User: The target is a DUF2240 family protein from Thermoplasmata, possibly a single domain of it.

Target sequence: MFDEMKQVITFLFKRAGKTSMTKTEFYLDLSMHLRWCPVDLAKRFLENSITLGLLKEDEGMVSPTFPMKDVFFPINFKPSPDLFRKKIPSQVEEKKEGIRELIPRLVETLGVTCDAVTAEIEKIEREKNVFNEVAVLMCAHEHGLEVSKYFDEVFNVIIKSEASKAV

Starting minibinder: SRRIRFSAEAFGPLLAREPGLRFEVIYDEKERRFTVEAANAKNKDRFRKSMELLLSIYADENPERFKKALAAQ

A model of the two together, with the target as the first chain:
Amino acid sequence: MFDEMKQVITFLFKRAGKTSMTKTEFYLDLSMHLRWCPVDLAKRFLENSITLGLLKEDEGMVSPTFPMKDVFFPINFKPSPDLFRKKIPSQVEEKKEGIRELIPRLVETLGVTCDAVTAEIEKIEREKNVFNEVAVLMCAHEHGLEVSKYFDEVFNVIIKSEASKAV
Amino acid sequence: SRRIRFSAEAFGPLLAREPGLRFEVIYDEKERRFTVEAANAKNKDRFRKSMELLLSIYADENPERFKKALAAQ
Repeated sequence: MFDEMKQVITFLFKRAGKTSMTKTEFYLDLSMHLRWCPVDLAKRFLENSITLGLLKEDEGMVSPTFPMKDVFFPINFKPSPDLFRKKIPSQVEEKKEGIRELIPRLVETLGVTCDAVTAEIEKIEREKNVFNEVAVLMCAHEHGLEVSKYFDEVFNVIIKSEASKAV
Repeated sequence: SRRIRFSAEAFGPLLAREPGLRFEVIYDEKERRFTVEAANAKNKDRFRKSMELLLSIYADENPERFKKALAAQ
């Protein structure tokens, strides 16, 4: 849900080509232009995004508080309808976890040493010629760990590595 | 006939607006495999293989969204 809220916000600002917009512009884009939800739910989404700290409000303008370049959109992105109806969870703010948290979880799941997990990841990295973060994600995925929340981070690693070199 | 081309915009507006980096995603329905080409990536092979593997995992994790994306092409 938190990651999906970031996707909706990023989609709106990138679609508009802006880094800030009025509150009215924001919820009308959701409801009237995209037609993803009714106006009342669009206003609720805007207020929830501010309350959760995903948007910063300053003098009637709202802007993202997170780097939009780090947000990945799946093919044919459309948010879940339930996203706009949900109440605010009280503990959403503390989800700044890196992909490296998968390593201790792999150690626990496989019942092996950290060195053994690292060796498997490095084998994947070497054999498939992928970035280390992709190898971590693949290793976790193959062993049944839920990896969806790390897609944006890993995608950004891939893009950042080549985008900075393209300059 | 079984190769589906996705533009950068299919992955969202962020990718279409990254300066200096362009890539294409092709999905082969028969082989069930992604192929990625990047026109100006310095390490084309690692970028391509990383993106192909990431997209494969994404499709496994989100099969219904992936089916919809294929149908929309």

Expert: All structures and outcomes here are computed predictions, and none has been confirmed by experiment.

User: The first candidate is R17K/I57A. Binder R17 has no steady contact, while I57 rests on target L137, M138, H141 and F151. Is it predicted to compromise binding relative to the starting design?

Expert: No, it matches it, so the start remains the running best. K17 stays free and A57 touches only target F151, suggesting that bulk at 57 is dispensable here.

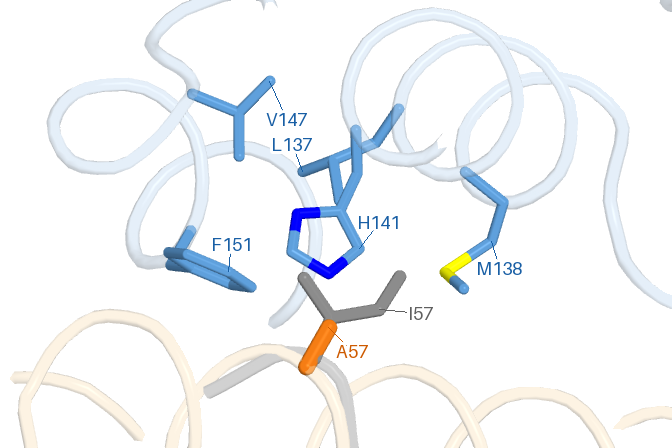
I57A near target L137, M138, H141 and F151, with the old side chain gray, the new one orange and target residues blue. The close-ups each come from a single predicted structure, whose polar contacts are dashed; the text follows the consensus of the predictions, so the two can differ.

User: In L14I/R17Y/A41L, only A41 starts with a steady partner, target E162. Is this variant predicted to strengthen or weaken binding?

Expert: Neither; predicted binding stays about the same. I14 reaches target F151, L41 keeps E162 and Y17 stays free. The added loop contact seems to matter little.

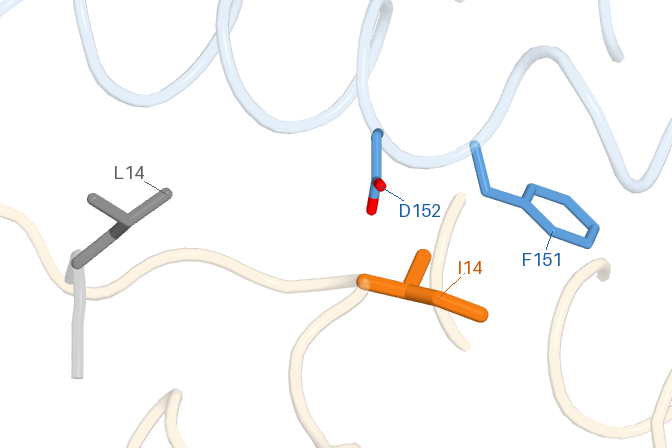
L14I beside target F151 and D152.

User: L53 lies against target V134 and M138, and K68 has no steady contact. Is the binder predicted to be worse after L53M/K68Q?

Expert: No, it binds about the same in the model. M53 keeps both partners, as suits another flexible hydrophobic side chain, and Q68 stays free.

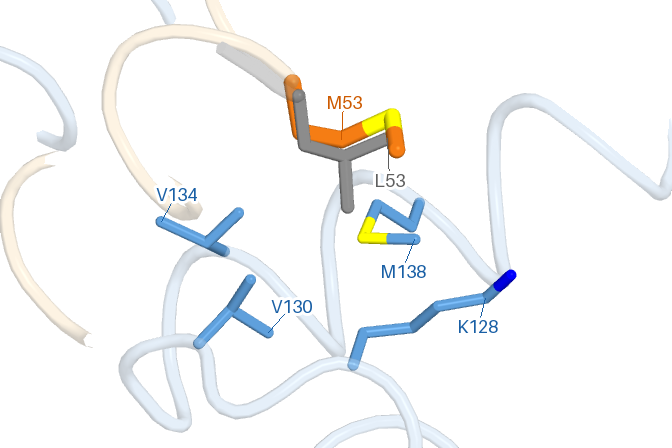
L53M beside target V134 and M138.

User: N43 grazes target E162, D45 hydrogen-bonds to N129, and L54 sits on F151, V154, F155 and I158. Does N43P/D45L/L54F compromise predicted binding?

Expert: No, it matches the running best, though the pose shifts. P43 loses contact, L45 merely rests on target N129, and F54 adds L137. This hydrophobic patch apparently accommodates a ring.

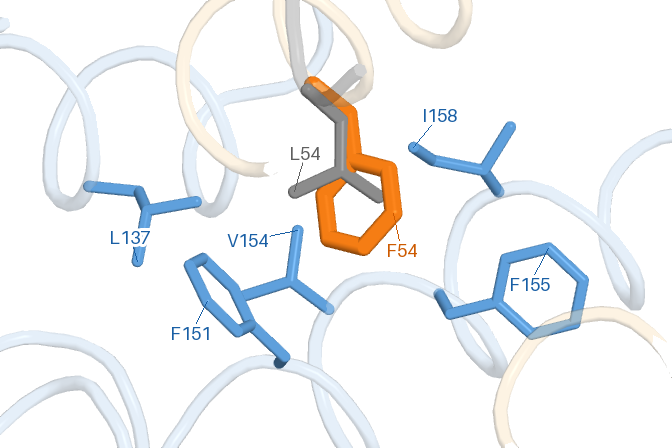
L54F among target L137, F151, V154, F155 and I158.

User: S50 touches target V130, F131 and I158 and hydrogen-bonds to the F131 backbone, while L53 covers V134 and M138. Is S50D/L53D predicted to strengthen or weaken binding?

Expert: Predicted to weaken it greatly, leaving no reliable pose. Burying carboxylates against nonpolar side chains is probably costly, though neither replacement can be blamed alone.

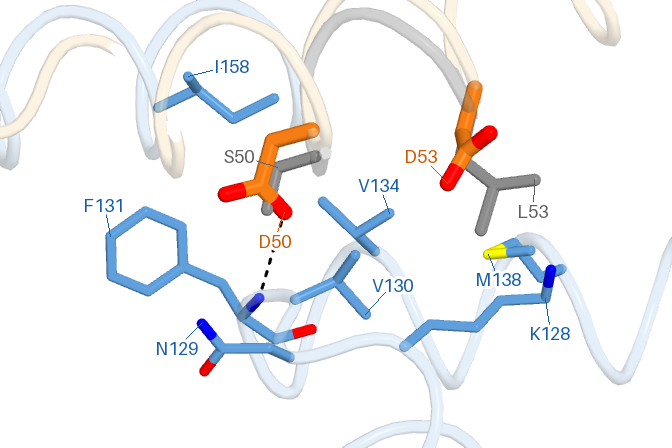
S50D/L53D with target V130, F131, V134, M138 and I158.

User: L14M/A41R changes the unengaged L14 and the A41 beside target E162. Is the binder expected to be worse than the running best?

Expert: No, predicted binding is about the same. M14 meets target D152 and F155. R41 hydrogen-bonds to the E162 backbone while binder K42 loses its bond to E162, perhaps an even trade.

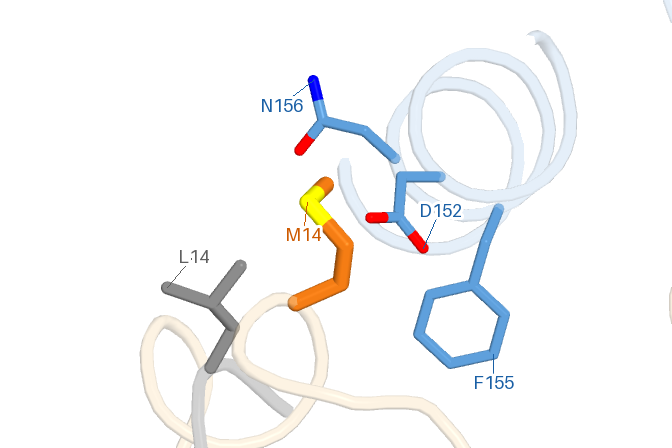
L14M near target D152, F155 and N156.

User: F6 and L14 lack steady contacts; R46 lies along target N129, V130 and F131, hydrogen-bonding to N129. Does F6M/L14W/R46F compromise predicted binding?

Expert: No, it matches the running best. M6 stays free, W14 covers target F151, D152 and F155, and F46 keeps the packing without the hydrogen bond. That bond appears dispensable here.

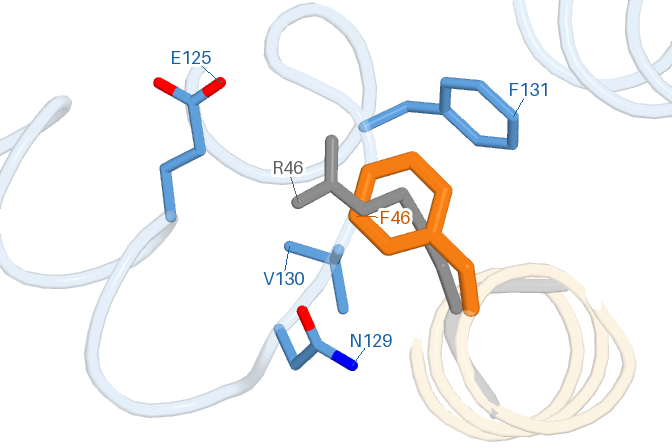
R46F beside target N129, V130 and F131.

User: Next is K42I/F47L/E61N. K42 hydrogen-bonds to target E162 and touches K165; F47 contacts I158, I159 and E162; E61 bonds to H141 and touches V147 and F151, near the like-charged E146. Is binding predicted to strengthen or weaken?

Expert: Neither; it stays about the same. I42 disengages, L47 loses target I159, and N61 keeps H141 and F151. Relief of charge repulsion may offset the losses.

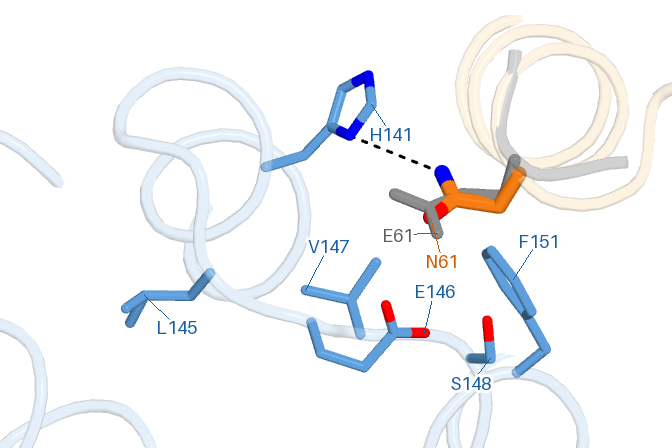
E61N near target H141, E146 and F151.

User: L14 is unengaged, K42 meets target E162 and K165, and D60 hydrogen-bonds to H141. Is the binder predicted to be worse after L14F/K42R/D60Q?

Expert: No, it binds about the same in the model. F14 touches target N156, while R42 and Q60 preserve the old hydrogen bonds, which may explain the lack of change.

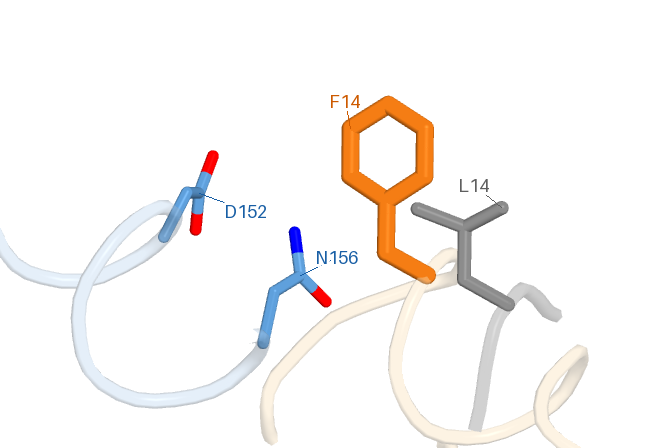
L14F near target D152 and N156.

User: L21 touches target I159, E162 and A163, and I57 touches L137, M138, H141 and F151. Does L21K/I57L compromise predicted binding?

Expert: No, it matches the running best. L57 keeps the same partners, but K21 disengages and binder E18 and F47 lose target I159. The contacts do not explain why this costs nothing.

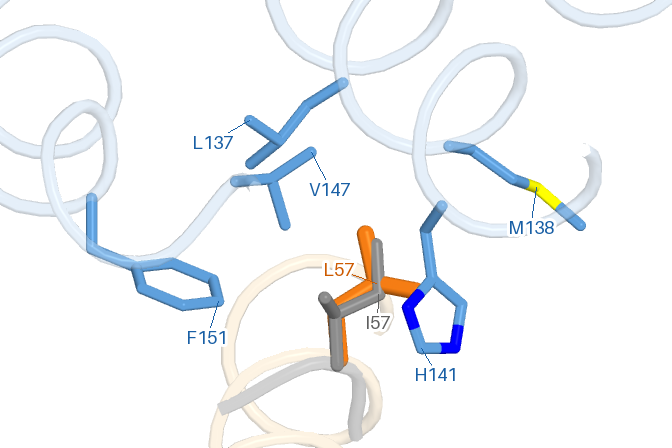
I57L against target L137, M138, H141 and F151.

User: L14F/L21M changes the free L14 and the L21 on target I159, E162 and A163. Is it predicted to strengthen or weaken binding?

Expert: Neither; predicted binding holds level. F14 only brushes target D152 and F155, and M21 keeps leucine's partners, so the interface changes little.

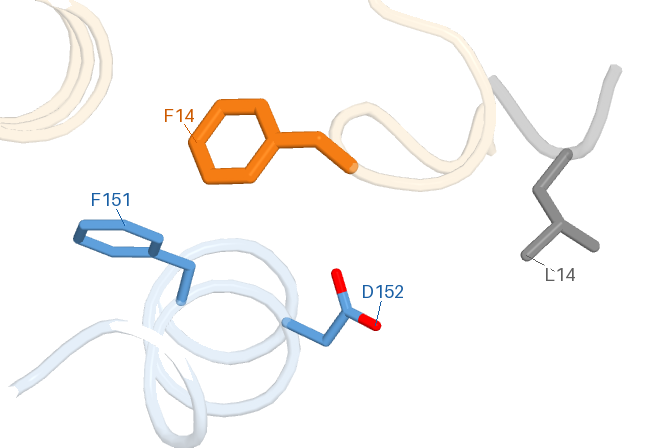
L14F near target F151 and D152.

User: N43 grazes target E162, and K49 grazes K128, N129 and V130. E61 contacts H141, V147 and F151, close to E146. Is the binder predicted to be worse after N43H/K49R/E61K?

Expert: No, it is predicted to bind better and becomes the running best. H43 packs against target E162 and hydrogen-bonds to it, R49 settles on N129, and K61 touches H141 and F151. Firmer polar contacts and a positive charge near E146 plausibly help, but their shares cannot be separated.

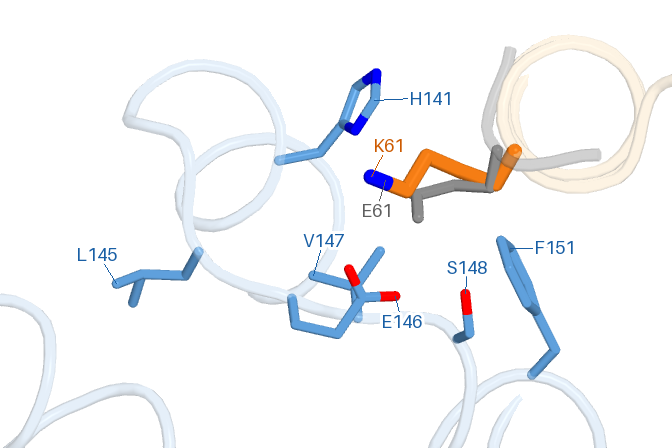
E61K near target H141, E146 and F151.

User: E18 and L21 now both touch target I159 and A163, and I57 still covers L137, M138, H141 and F151. Does E18Q/L21W/I57L compromise predicted binding relative to the new running best?

Expert: Yes, it compromises it. Q18 loses target A163, W21 trades I159 for E162, and L57 keeps only H141 and F151. Thinner hydrophobic packing may contribute, although I57L was tolerated earlier.

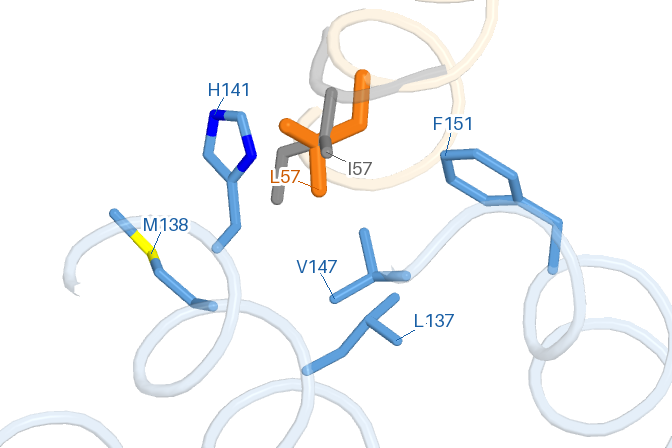
I57L near target L137, M138, H141 and F151.

User: K42 hydrogen-bonds to target E162, L53 covers V134 and M138, and K61 touches H141 and F151. Is K42E/L53K/K61Q predicted to strengthen or weaken binding?

Expert: Predicted to weaken it. E42 disengages, and K53 loses target V134 and sits near the like-charged K128. Q61 gains hydrogen bonds to H141 and the backbone of V147 and S148, apparently without compensating. Charge at 53 is again a suspect.

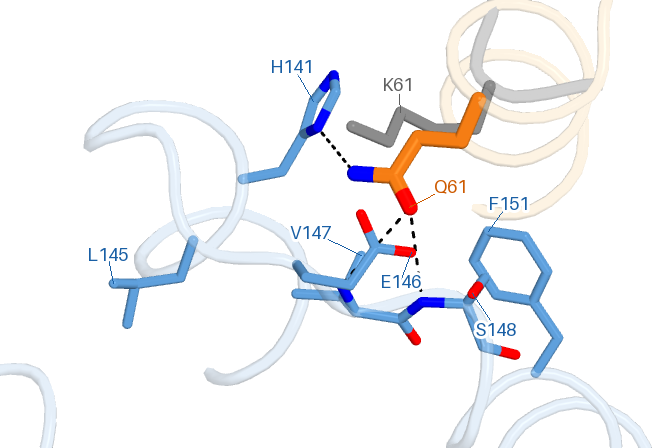
K61Q near target H141, V147 and S148.

User: L21 touches target I159 and A163, R49 touches N129, and L55 touches F155. Is the binder predicted to be worse after L21T/R49Q/L55M?

Expert: Yes, it binds worse in the model. T21 keeps only target I159, M55 leaves F155, and binder L15 loses I159. Q49 gains a hydrogen bond to N129, but the lost packing probably outweighs it.

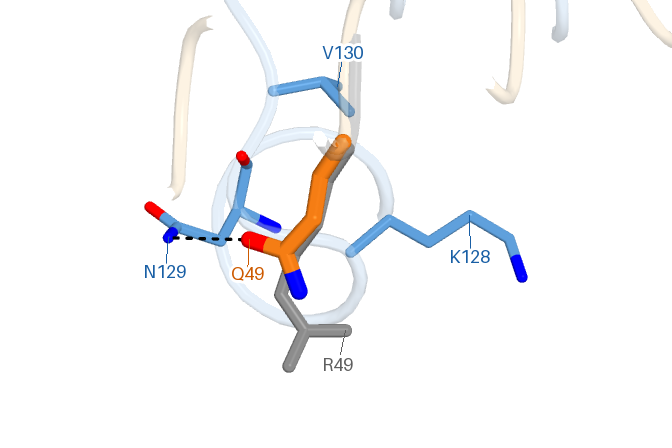
R49Q near target K128, N129 and V130.

User: A16 touches target N156 and makes a backbone hydrogen bond to it, while D60 grazes H141. Does A16P/D60E compromise predicted binding?

Expert: No, it's a predicted improvement and becomes the running best. P16 gives up the hydrogen bond but rests on target N156 and I159, and binder F47 gains F131. E60 still only brushes H141. Proline may stiffen the loop while adding packing, though it is not tested alone.

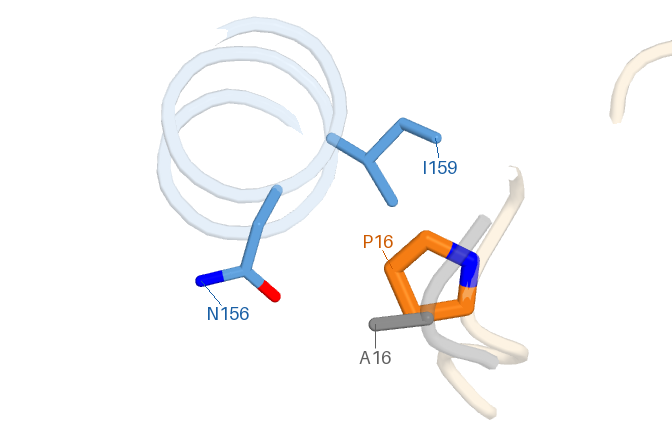
A16P beside target N156 and I159.

User: F23 touches target I159, and R46 lies along N129, V130 and F131, hydrogen-bonding to N129. Is F23Y/R46L predicted to strengthen or weaken binding?

Expert: Predicted to weaken it. Both keep their packing partners, but L46 lacks the hydrogen bond, binder F47 and S50 lose packing against target F131, and L15 loses I159. R46F dropped the same bond without apparent cost, so disturbed neighboring packing is the likelier cause.

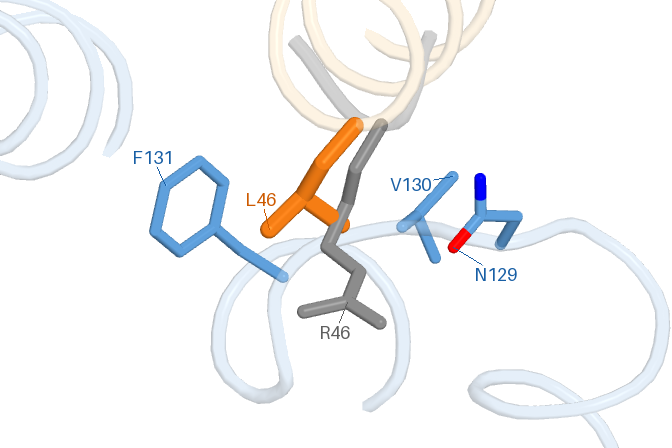
R46L beside target N129, V130 and F131.

User: Which design is best overall?

Expert: It carries A16P/N43H/K49R/D60E/E61K and is predicted to bind far better than the start. Its modelled interface is confident and includes a salt bridge from binder K61 to target E146.

Final sequence: SRRIRFSAEAFGPLLPREPGLRFEVIYDEKERRFTVEAANAKHKDRFRRSMELLLSIYAEKNPERFKKALAAQ

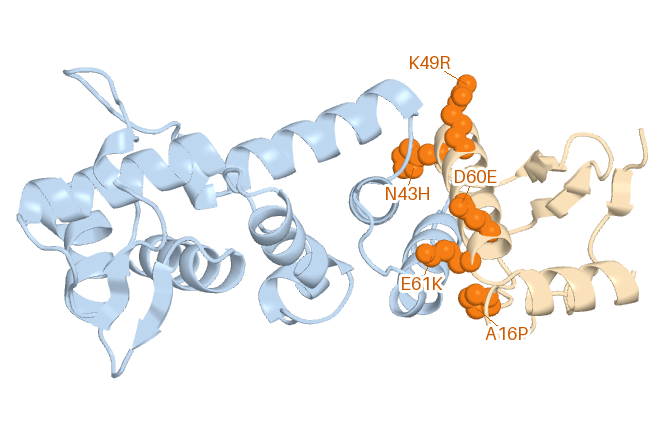
The final complex, with the target pale blue, the binder pale orange and side chains that differ from the start as orange spheres.

User: What does this target want from a binder?

Expert: The predictions favor a hydrophobic helix face, with binder F47, M51, L53, L54, L55, I57 and Y58 covering target F131, V134, L137, M138, F151, F155 and I158. Small, uncharged S50 bonds to the target's F131 backbone, while binder L15, P16, L21 and F23 gather around target I159.

At the edges, they favor binder H43 hydrogen-bonding to target E162, R46 and R49 along N129, and a positive K61 near E146, although the gains come only from grouped replacements. Binder positions 14, 17 and 41 tolerate varied side chains without predicted benefit.

They argue against charge at binder 53, especially aspartates at both 50 and 53, and against combinations that loosen packing around target F131, F155 and I159.